Substitutions in an antibody Fv against ribosomal protein bL17

The surface we are looking at belongs to bL17, a protein of the bacterial large ribosomal subunit. Our antibody Fv lay across its helices and the neighbouring strands and loops, a mixture of nonpolar patches and charged side chains. Every structure and binding effect described here was computed, not measured.

The target sequence: MRHQKKKVTLDRKKAPREALLKNLTASVILYEKVKTTRAKAKAVQPLVEKMITLGKKGTLTARRELLSFLPTENPVKKIMEDLGKRYAGRTGGYTRIIKLGTRQGDAAEMVTIELV

The starting Fv: VH: EVQLVQSGAEVKKPGESLKISCKGSGYSFLGYAIGWVRQMPGKGLEWMGIINAFAYVDRYSPSFQGQVTISADKSITTAYLQWSSLKASDTAMYYCARSDLNDILDYWGQGTLVTVSS VL: DIVMTQTPLSSPVTLGQPASISCRSSQSLVRKFGYRYLSWLQQRPGQPPRLLIYDASKRASGVPDRFSGSGAGTDFTLKISRVEAEDVGVYYCMQNLQYPLTFGGGTKVEIK

Predicted structure:
Amino acid sequence: MRHQKKKVTLDRKKAPREALLKNLTASVILYEKVKTTRAKAKAVQPLVEKMITLGKKGTLTARRELLSFLPTENPVKKIMEDLGKRYAGRTGGYTRIIKLGTRQGDAAEMVTIELV
Amino acid sequence: EVQLVQSGAEVKKPGESLKISCKGSGYSFLGYAIGWVRQMPGKGLEWMGIINAFAYVDRYSPSFQGQVTISADKSITTAYLQWSSLKASDTAMYYCARSDLNDILDYWGQGTLVTVSS
Amino acid sequence: DIVMTQTPLSSPVTLGQPASISCRSSQSLVRKFGYRYLSWLQQRPGQPPRLLIYDASKRASGVPDRFSGSGAGTDFTLKISRVEAEDVGVYYCMQNLQYPLTFGGGTKVEIK
Repeated sequence: MRHQKKKVTLDRKKAPREALLKNLTASVILYEKVKTTRAKAKAVQPLVEKMITLGKKGTLTARRELLSFLPTENPVKKIMEDLGKRYAGRTGGYTRIIKLGTRQGDAAEMVTIELV
Repeated sequence: EVQLVQSGAEVKKPGESLKISCKGSGYSFLGYAIGWVRQMPGKGLEWMGIINAFAYVDRYSPSFQGQVTISADKSITTAYLQWSSLKASDTAMYYCARSDLNDILDYWGQGTLVTVSS
Repeated sequence: DIVMTQTPLSSPVTLGQPASISCRSSQSLVRKFGYRYLSWLQQRPGQPPRLLIYDASKRASGVPDRFSGSGAGTDFTLKISRVEAEDVGVYYCMQNLQYPLTFGGGTKVEIK
């Protein structure tokens, strides 16, 4: 079992990868343009696209599915009230990834992921 | 437990620069931003802006755009509020607050009193 | 910007009596699916603000049940059912519908 080093300074959450993807998905929806690493952007891109596709359905079932995935209500509200209508005439491709170059500290490839 | 600890009180002269800090602890920083709120002496609260260090996103109130810089260092979970040239009218209490993705300000720092006088 | 207007400016209250604070927004804070983008904050003398109520009516962790929030559209109310000495301070409403986030002007609750 892995111990947390300092419980007072860190929130202990299971499945940090899942939490990261859910929060980044929510951020892309809310802010419409975010910077992140290329690896994270590629992981989150299909999730954002799926969330927007659910919003286009506009059903209570779709809303419940969004609530079960997204960590807070604001991104769900935006999908249901705005993005579903905004992309009604489009069949996918709601996001794009734009290269920004490498980060100096760890040489991670940085990108912008944004709504089209 | 969630804590936001701000840097200590500052006494400055007009024209000087200043950078105050807000260090968060006791929570996972994913999915949270830090907002800055000004309270002028005897007055109410004014939202200055937010920074989400993990999404590299900032937003400013139009009243503060261009007058302050909000920044963060996610490696030490610290947000900053910075002036390049202070004015006497910048005399106020400055609070940081944790903002969730619903823009609810759920935990607040203790405040940093900034006094600008000749 | 959404303008938030609080009344009264000051609410002197006898200990143990109820207090009621009103907040009005310049546009609806309720969206299509019933979400309400309104919070209440308490600032005791010499202390930072503290979240009391979010989503118009949900109490934050550790907030006593004598505090309750209600309202919809543009009109919201914070009630304290039985005011205690520790409830002295300034209360602010805040909208979290859109940037910039904006606050009401505050209502001072004091024991008379």

HC and LC mark the binder's heavy and light chains, and numbering runs sequentially along each chain. The baseline is the best design at each point.

1. We begin with HC N52H, at a CDR-H2 asparagine that rested against target Tyr31. In silico, the substitution lowered affinity, so the baseline stayed. No reliable pose emerged, though a histidine ring may have been too bulky here.

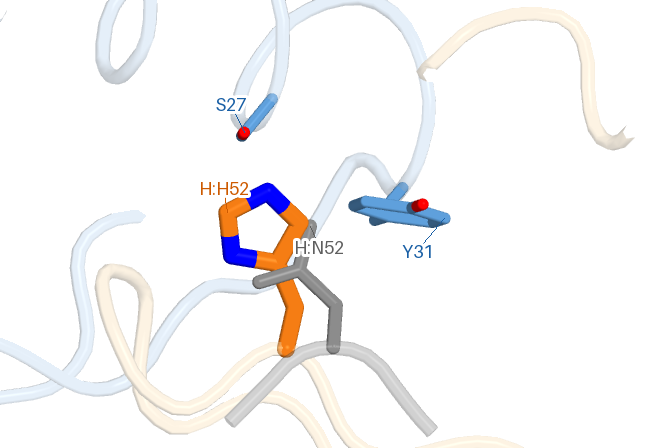
HC N52H near target Ser27 and Tyr31, with the old side chain gray, the new one orange and target residues blue. The close-ups each come from a single predicted structure, whose polar contacts are dashed; some don't hold up in repeat predictions, and the text doesn't count them.

2. HC S28D replaced a CDR-H1 serine that had no steady contact with the target. When it was introduced, we saw looser predicted binding, and serine was kept. The variant could not be placed with confidence, and the baseline's contacts did not explain the loss.

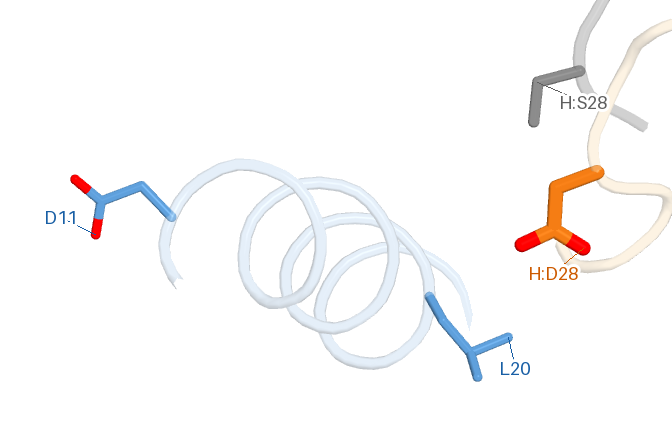
HC S28D with target Asp11 and Leu20.

3. HC V57M changed a CDR-H2 valine that also leaned on target Tyr31. Relative to the baseline, it weakened the modelled association and was dropped. Its pose was uncertain; perhaps a long, flexible methionine fitted less well than compact valine.

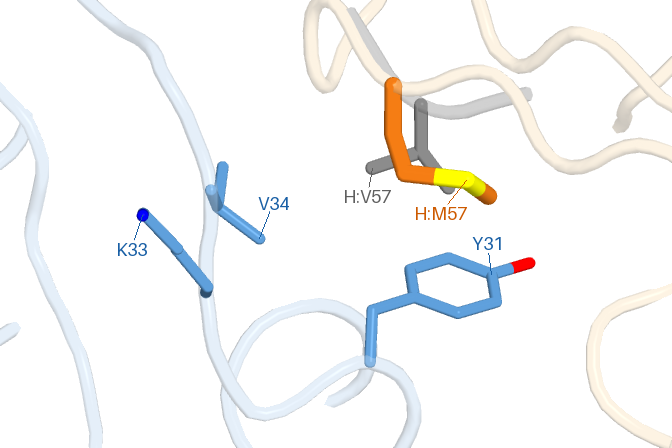
HC V57M with target Tyr31, Lys33 and Val34.

4. HC G26T came with LC F33N and LC Y37L. The CDR-H1 glycine had no stable contact, while in CDR-L1, Phe33 lay against target Arg63, Met80 and Glu81, and Tyr37 against target Lys77. In predicted binding, the advantage went to the baseline, which stayed. There was no dependable pose. Losing two aromatic surfaces was a plausible cause, but no substitution could be singled out.

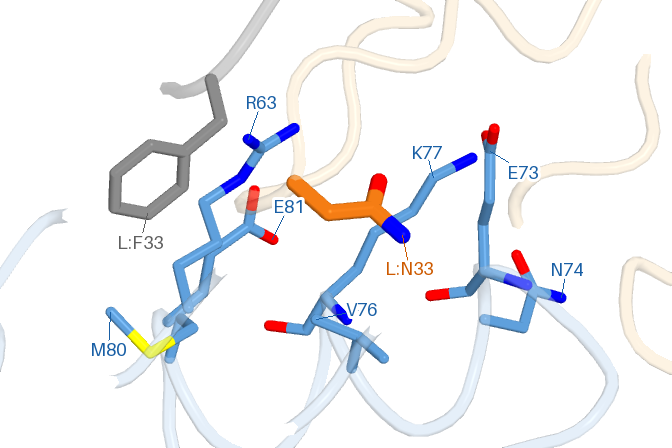
LC F33N, laid onto the baseline pose, with target residues including Arg63, Met80 and Glu81.

5. HC N52D returned to the asparagine beside target Tyr31. The binder bearing it was predicted to stick less well than the baseline and was set aside. Its contacts could not be established. Aspartate is about the size of asparagine, so bulk could not explain both this result and histidine's; the neutral amide itself probably mattered.

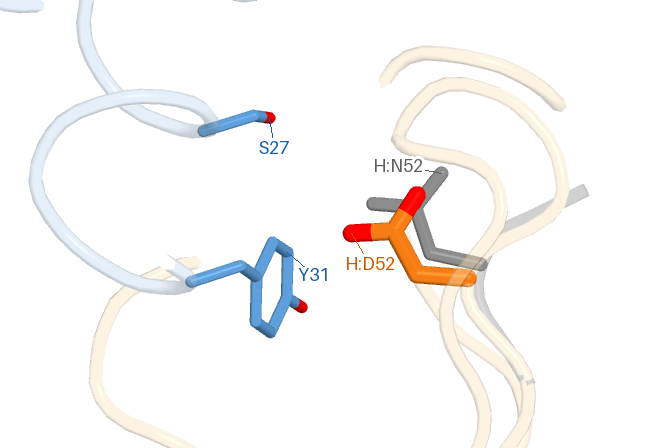
HC N52D, laid onto the baseline pose, with target Ser27 and Tyr31.

6. HC R59S replaced a CDR-H2 arginine that hydrogen-bonded to the backbone of target Tyr31. All told, the variant was computed to bind more weakly, and arginine remained. No trustworthy pose was found, but serine was presumably too short to reach that backbone.

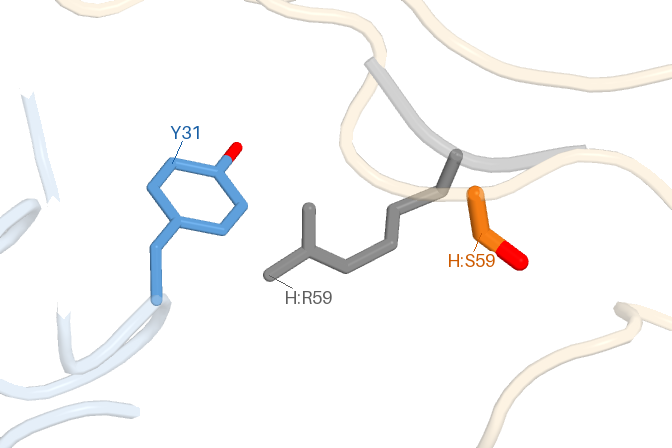
HC R59S, laid onto the baseline pose, with target Tyr31.

7. HC F54L changed a CDR-H2 phenylalanine that only grazed target Lys35. In silico, it raised affinity, and the variant became the baseline. The leucine settled against target Leu24, and elsewhere LC Tyr37 gained a hydrogen bond to target Asn74. A smaller, branched side chain seemingly fitted this nonpolar helical patch better than a flat ring.

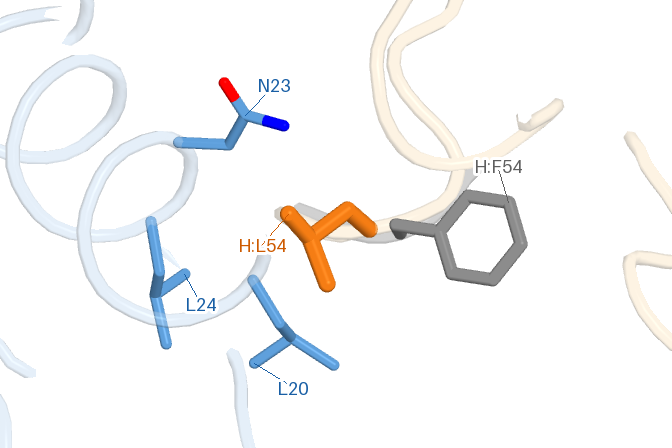
HC F54L with target Leu20, Asn23 and Leu24.

8. HC V57I enlarged the valine that now touched both Tyr31 and Val34 of the target. With it introduced, we saw far looser predicted binding, so valine stayed. The pose was unresolved. Since methionine had also lost ground, the site may have had little room for even one extra carbon.

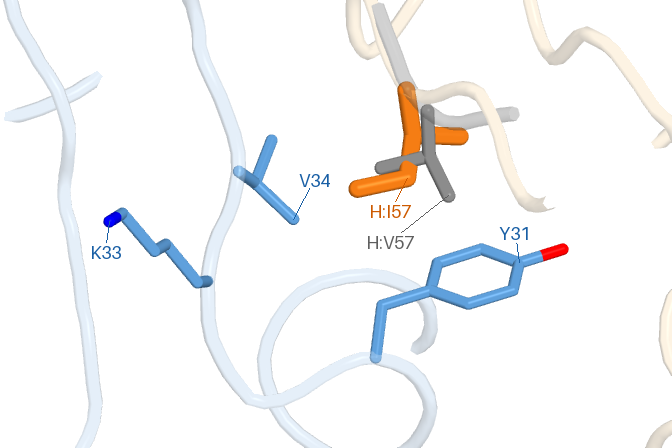
HC V57I with target Tyr31, Lys33 and Val34.

9. Next came HC G31L, HC N102D and LC Y35T. HC Gly31, in CDR-H1, brushed target Asn23, and LC Tyr35, in CDR-L1, brushed target Glu73. HC Asn102, in CDR-H3, sat against target Thr72 and Asn74, hydrogen-bonding to the latter's backbone. Relative to the baseline, the trio greatly weakened the predicted association and was not kept. Without a reliable pose, this variant alone could not tell us why.

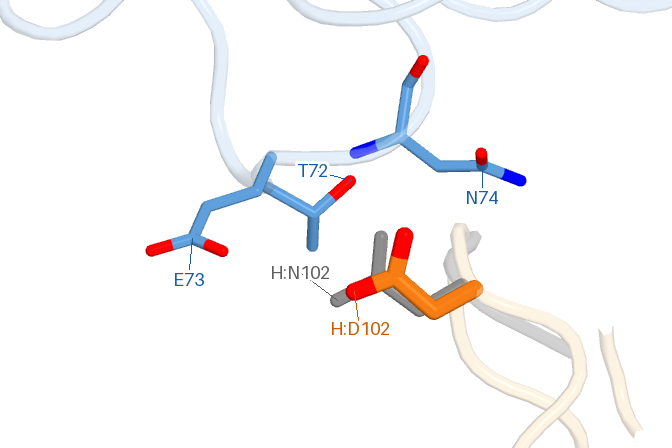
HC N102D, laid onto the baseline pose, with target Thr72, Glu73 and Asn74.

10. HC G31L was then tried alone, at the glycine that scarcely reached target Asn23. Against the baseline, the predicted advantage went to the variant by a wide margin, and it was carried forward. The leucine covered target Ala19, Leu20 and Asn23, and its backbone hydrogen-bonded to that asparagine. HC Leu54 also reached target Leu20, HC Leu101 reached target Asn23, and HC Asn102 hydrogen-bonded to target Thr72, although LC Tyr37 lost its bond to target Asn74. Leucine probably filled space against the helix that glycine had left empty.

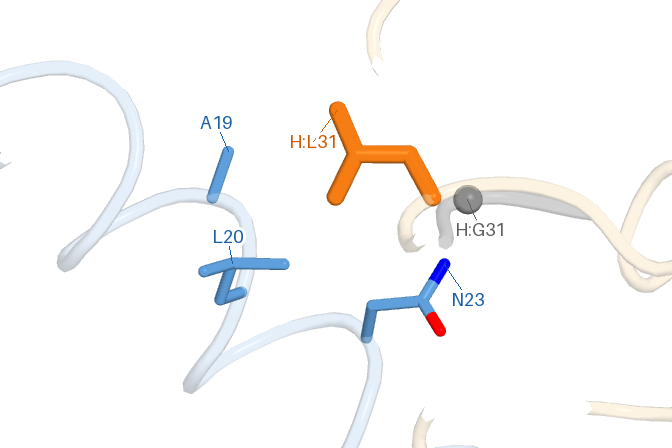
HC G31L with target Ala19, Leu20 and Asn23.

11. HC A33I, HC N102D and LC Y37W arrived together. HC Ala33, in CDR-H1, had no steady contact, HC Asn102 hydrogen-bonded along target Thr72 to Asn74, and LC Tyr37 rested on target Lys77. The binder bearing all three was predicted to stick better and became the baseline. The isoleucine just touched target Tyr31, the aspartate kept most of the old hydrogen bonds, and the tryptophan spread over target Glu73, Asn74 and Lys77. HC Asn52 gained hydrogen bonds to target Ser27 and Tyr31, and HC Asp100 met target Thr72, while HC Leu101 left target Asn23. The broader ring may have helped, but its effect was not isolated.

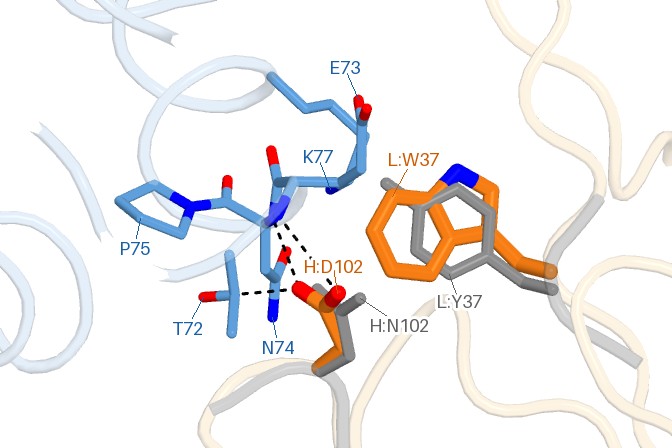
HC N102D and LC Y37W with target Thr72, Glu73, Asn74, Pro75 and Lys77.

12. HC Y56L replaced a CDR-H2 tyrosine that lay on target Lys35 and Met110 and hydrogen-bonded to target Arg103. All told, the variant was expected to bind about the same, and the baseline stood. Leucine kept only the Lys35 contact, while HC Ala55 gained one with target Tyr31. The tyrosine's extra contacts apparently added little, or their loss was offset.

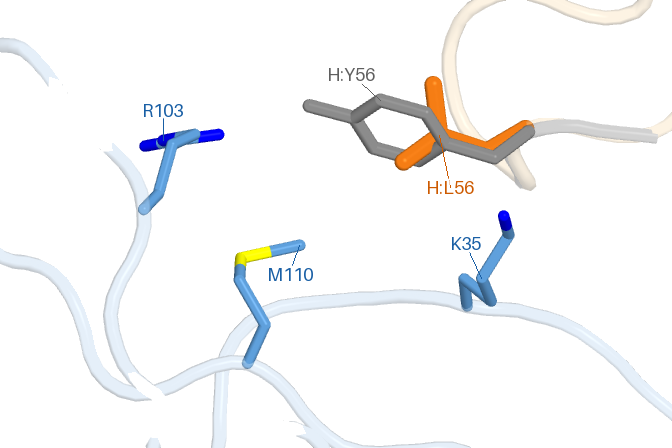
HC Y56L with target Lys35, Arg103 and Met110.

13. HC Y27L was combined with HC N52L and LC W37E. HC Tyr27, in CDR-H1, grazed target Lys13, HC Asn52 hydrogen-bonded to target Ser27 and Tyr31, and LC Trp37 covered target Glu73, Asn74 and Lys77. In silico, the set lowered affinity sharply and was discarded. The pose shifted: HC Leu27 had no steady contact, HC Leu52 merely skimmed the asparagine's partners, and LC Arg31 and Leu97 lost their packing against the target. LC Glu37 formed a salt bridge with target Lys77, and LC Tyr35 and Tyr99 gained hydrogen bonds. These gains likely could not repay the lost amide bonds and aromatic packing, though the causes were inseparable.

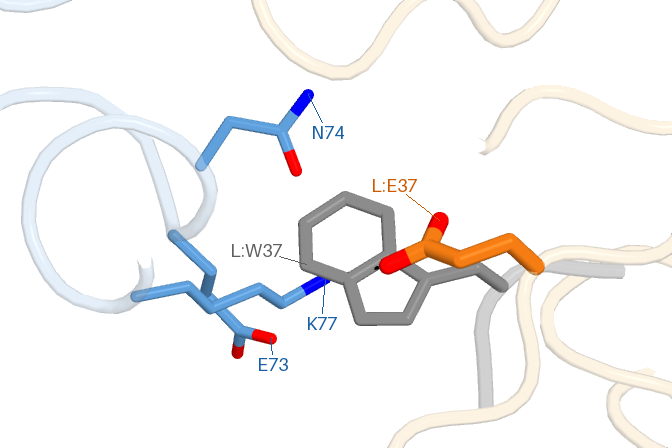
LC W37E with target Glu73, Asn74 and Lys77.

14. HC D102N reverted the aspartate that hydrogen-bonded to target Thr72 and the backbone of target Glu73 and Asn74. When it was introduced, predicted binding held roughly steady, so aspartate stayed. Asparagine kept those bonds and added one to target Glu73, suggesting that hydrogen bonding mattered more here than charge. By inference, variant 11 owed its gain to HC A33I, LC Y37W or both. LC Y35T became the main suspect in variant 9, although it was never tested alone.

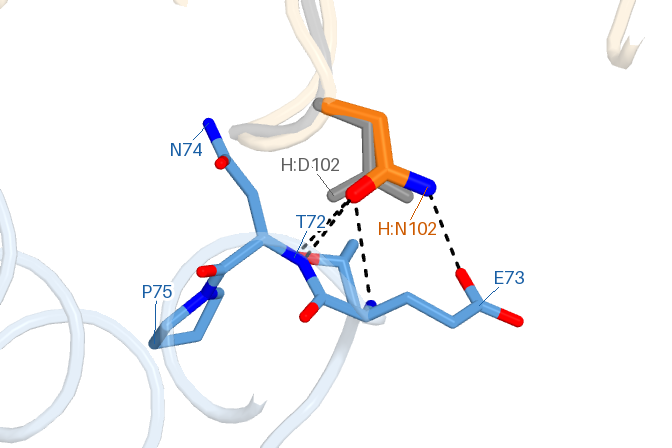
HC D102N with target Thr72, Glu73, Asn74 and Pro75.

15. HC I33L, HC I50V and LC Y99F altered residues in CDR-H1, CDR-H2 and CDR-L3 that each lightly touched target Tyr31. Relative to the baseline, they weakened the computed association and were not adopted. HC Leu33 still grazed that tyrosine, but the other two lost steady contact. HC Ala55 gained packing on it, while HC Val57 left target Val34 and LC Lys32 lost its backbone hydrogen bond to target Glu81. Several light contacts may have mattered collectively.

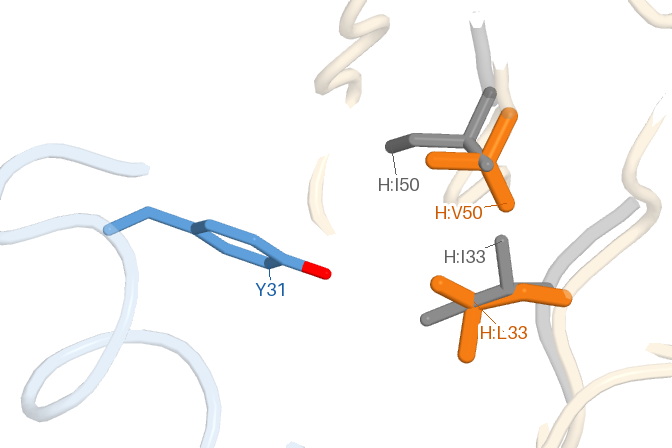
HC I33L and HC I50V with target Tyr31.

The best design overall was variant 11, carrying HC G31L, A33I, F54L and N102D with LC Y37W. It was predicted to bind far better than the start, with a confidently modelled interface.

Its sequence: VH: EVQLVQSGAEVKKPGESLKISCKGSGYSFLLYIIGWVRQMPGKGLEWMGIINALAYVDRYSPSFQGQVTISADKSITTAYLQWSSLKASDTAMYYCARSDLDDILDYWGQGTLVTVSS VL: DIVMTQTPLSSPVTLGQPASISCRSSQSLVRKFGYRWLSWLQQRPGQPPRLLIYDASKRASGVPDRFSGSGAGTDFTLKISRVEAEDVGVYYCMQNLQYPLTFGGGTKVEIK

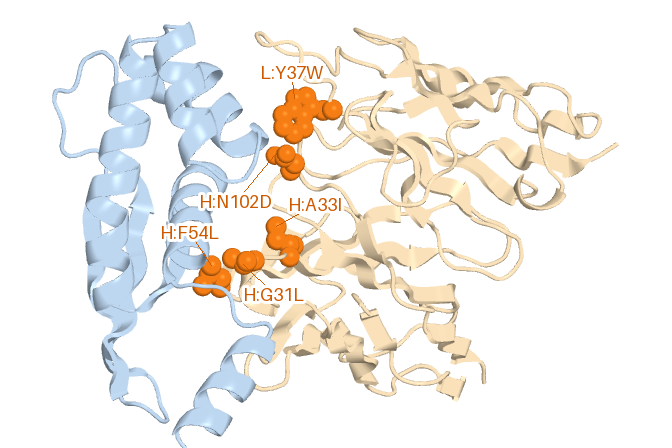
The final complex, with the target pale blue, the binder pale orange and side chains that differ from the start as orange spheres.

So what did this target want? The predictions favored leucines at HC 31 and 54, against the target helix from Ala19 to Leu24, and each was supported by a single substitution. Around target Tyr31, they favored a neutral, hydrogen-bonding asparagine at HC 52 and a compact valine at HC 57. Along target Thr72 to Asn74, HC Leu101 supplied packing, and HC 102 accepted either aspartate or asparagine. The preferred design also had aromatics at LC 33, 35 and 37 and isoleucine at HC 33, though that evidence came only from combined substitutions. HC 56 tolerated tyrosine or leucine.

The predictions argued against enlarging HC Val57, replacing HC Asn52, shortening HC Arg59 to serine, or putting aspartate at HC Ser28, which in the final model hydrogen-bonded to the backbone of target Lys13 and Ala15. More tentatively, they disfavored stripping the CDR-L1 rings or trimming the light contacts around target Tyr31.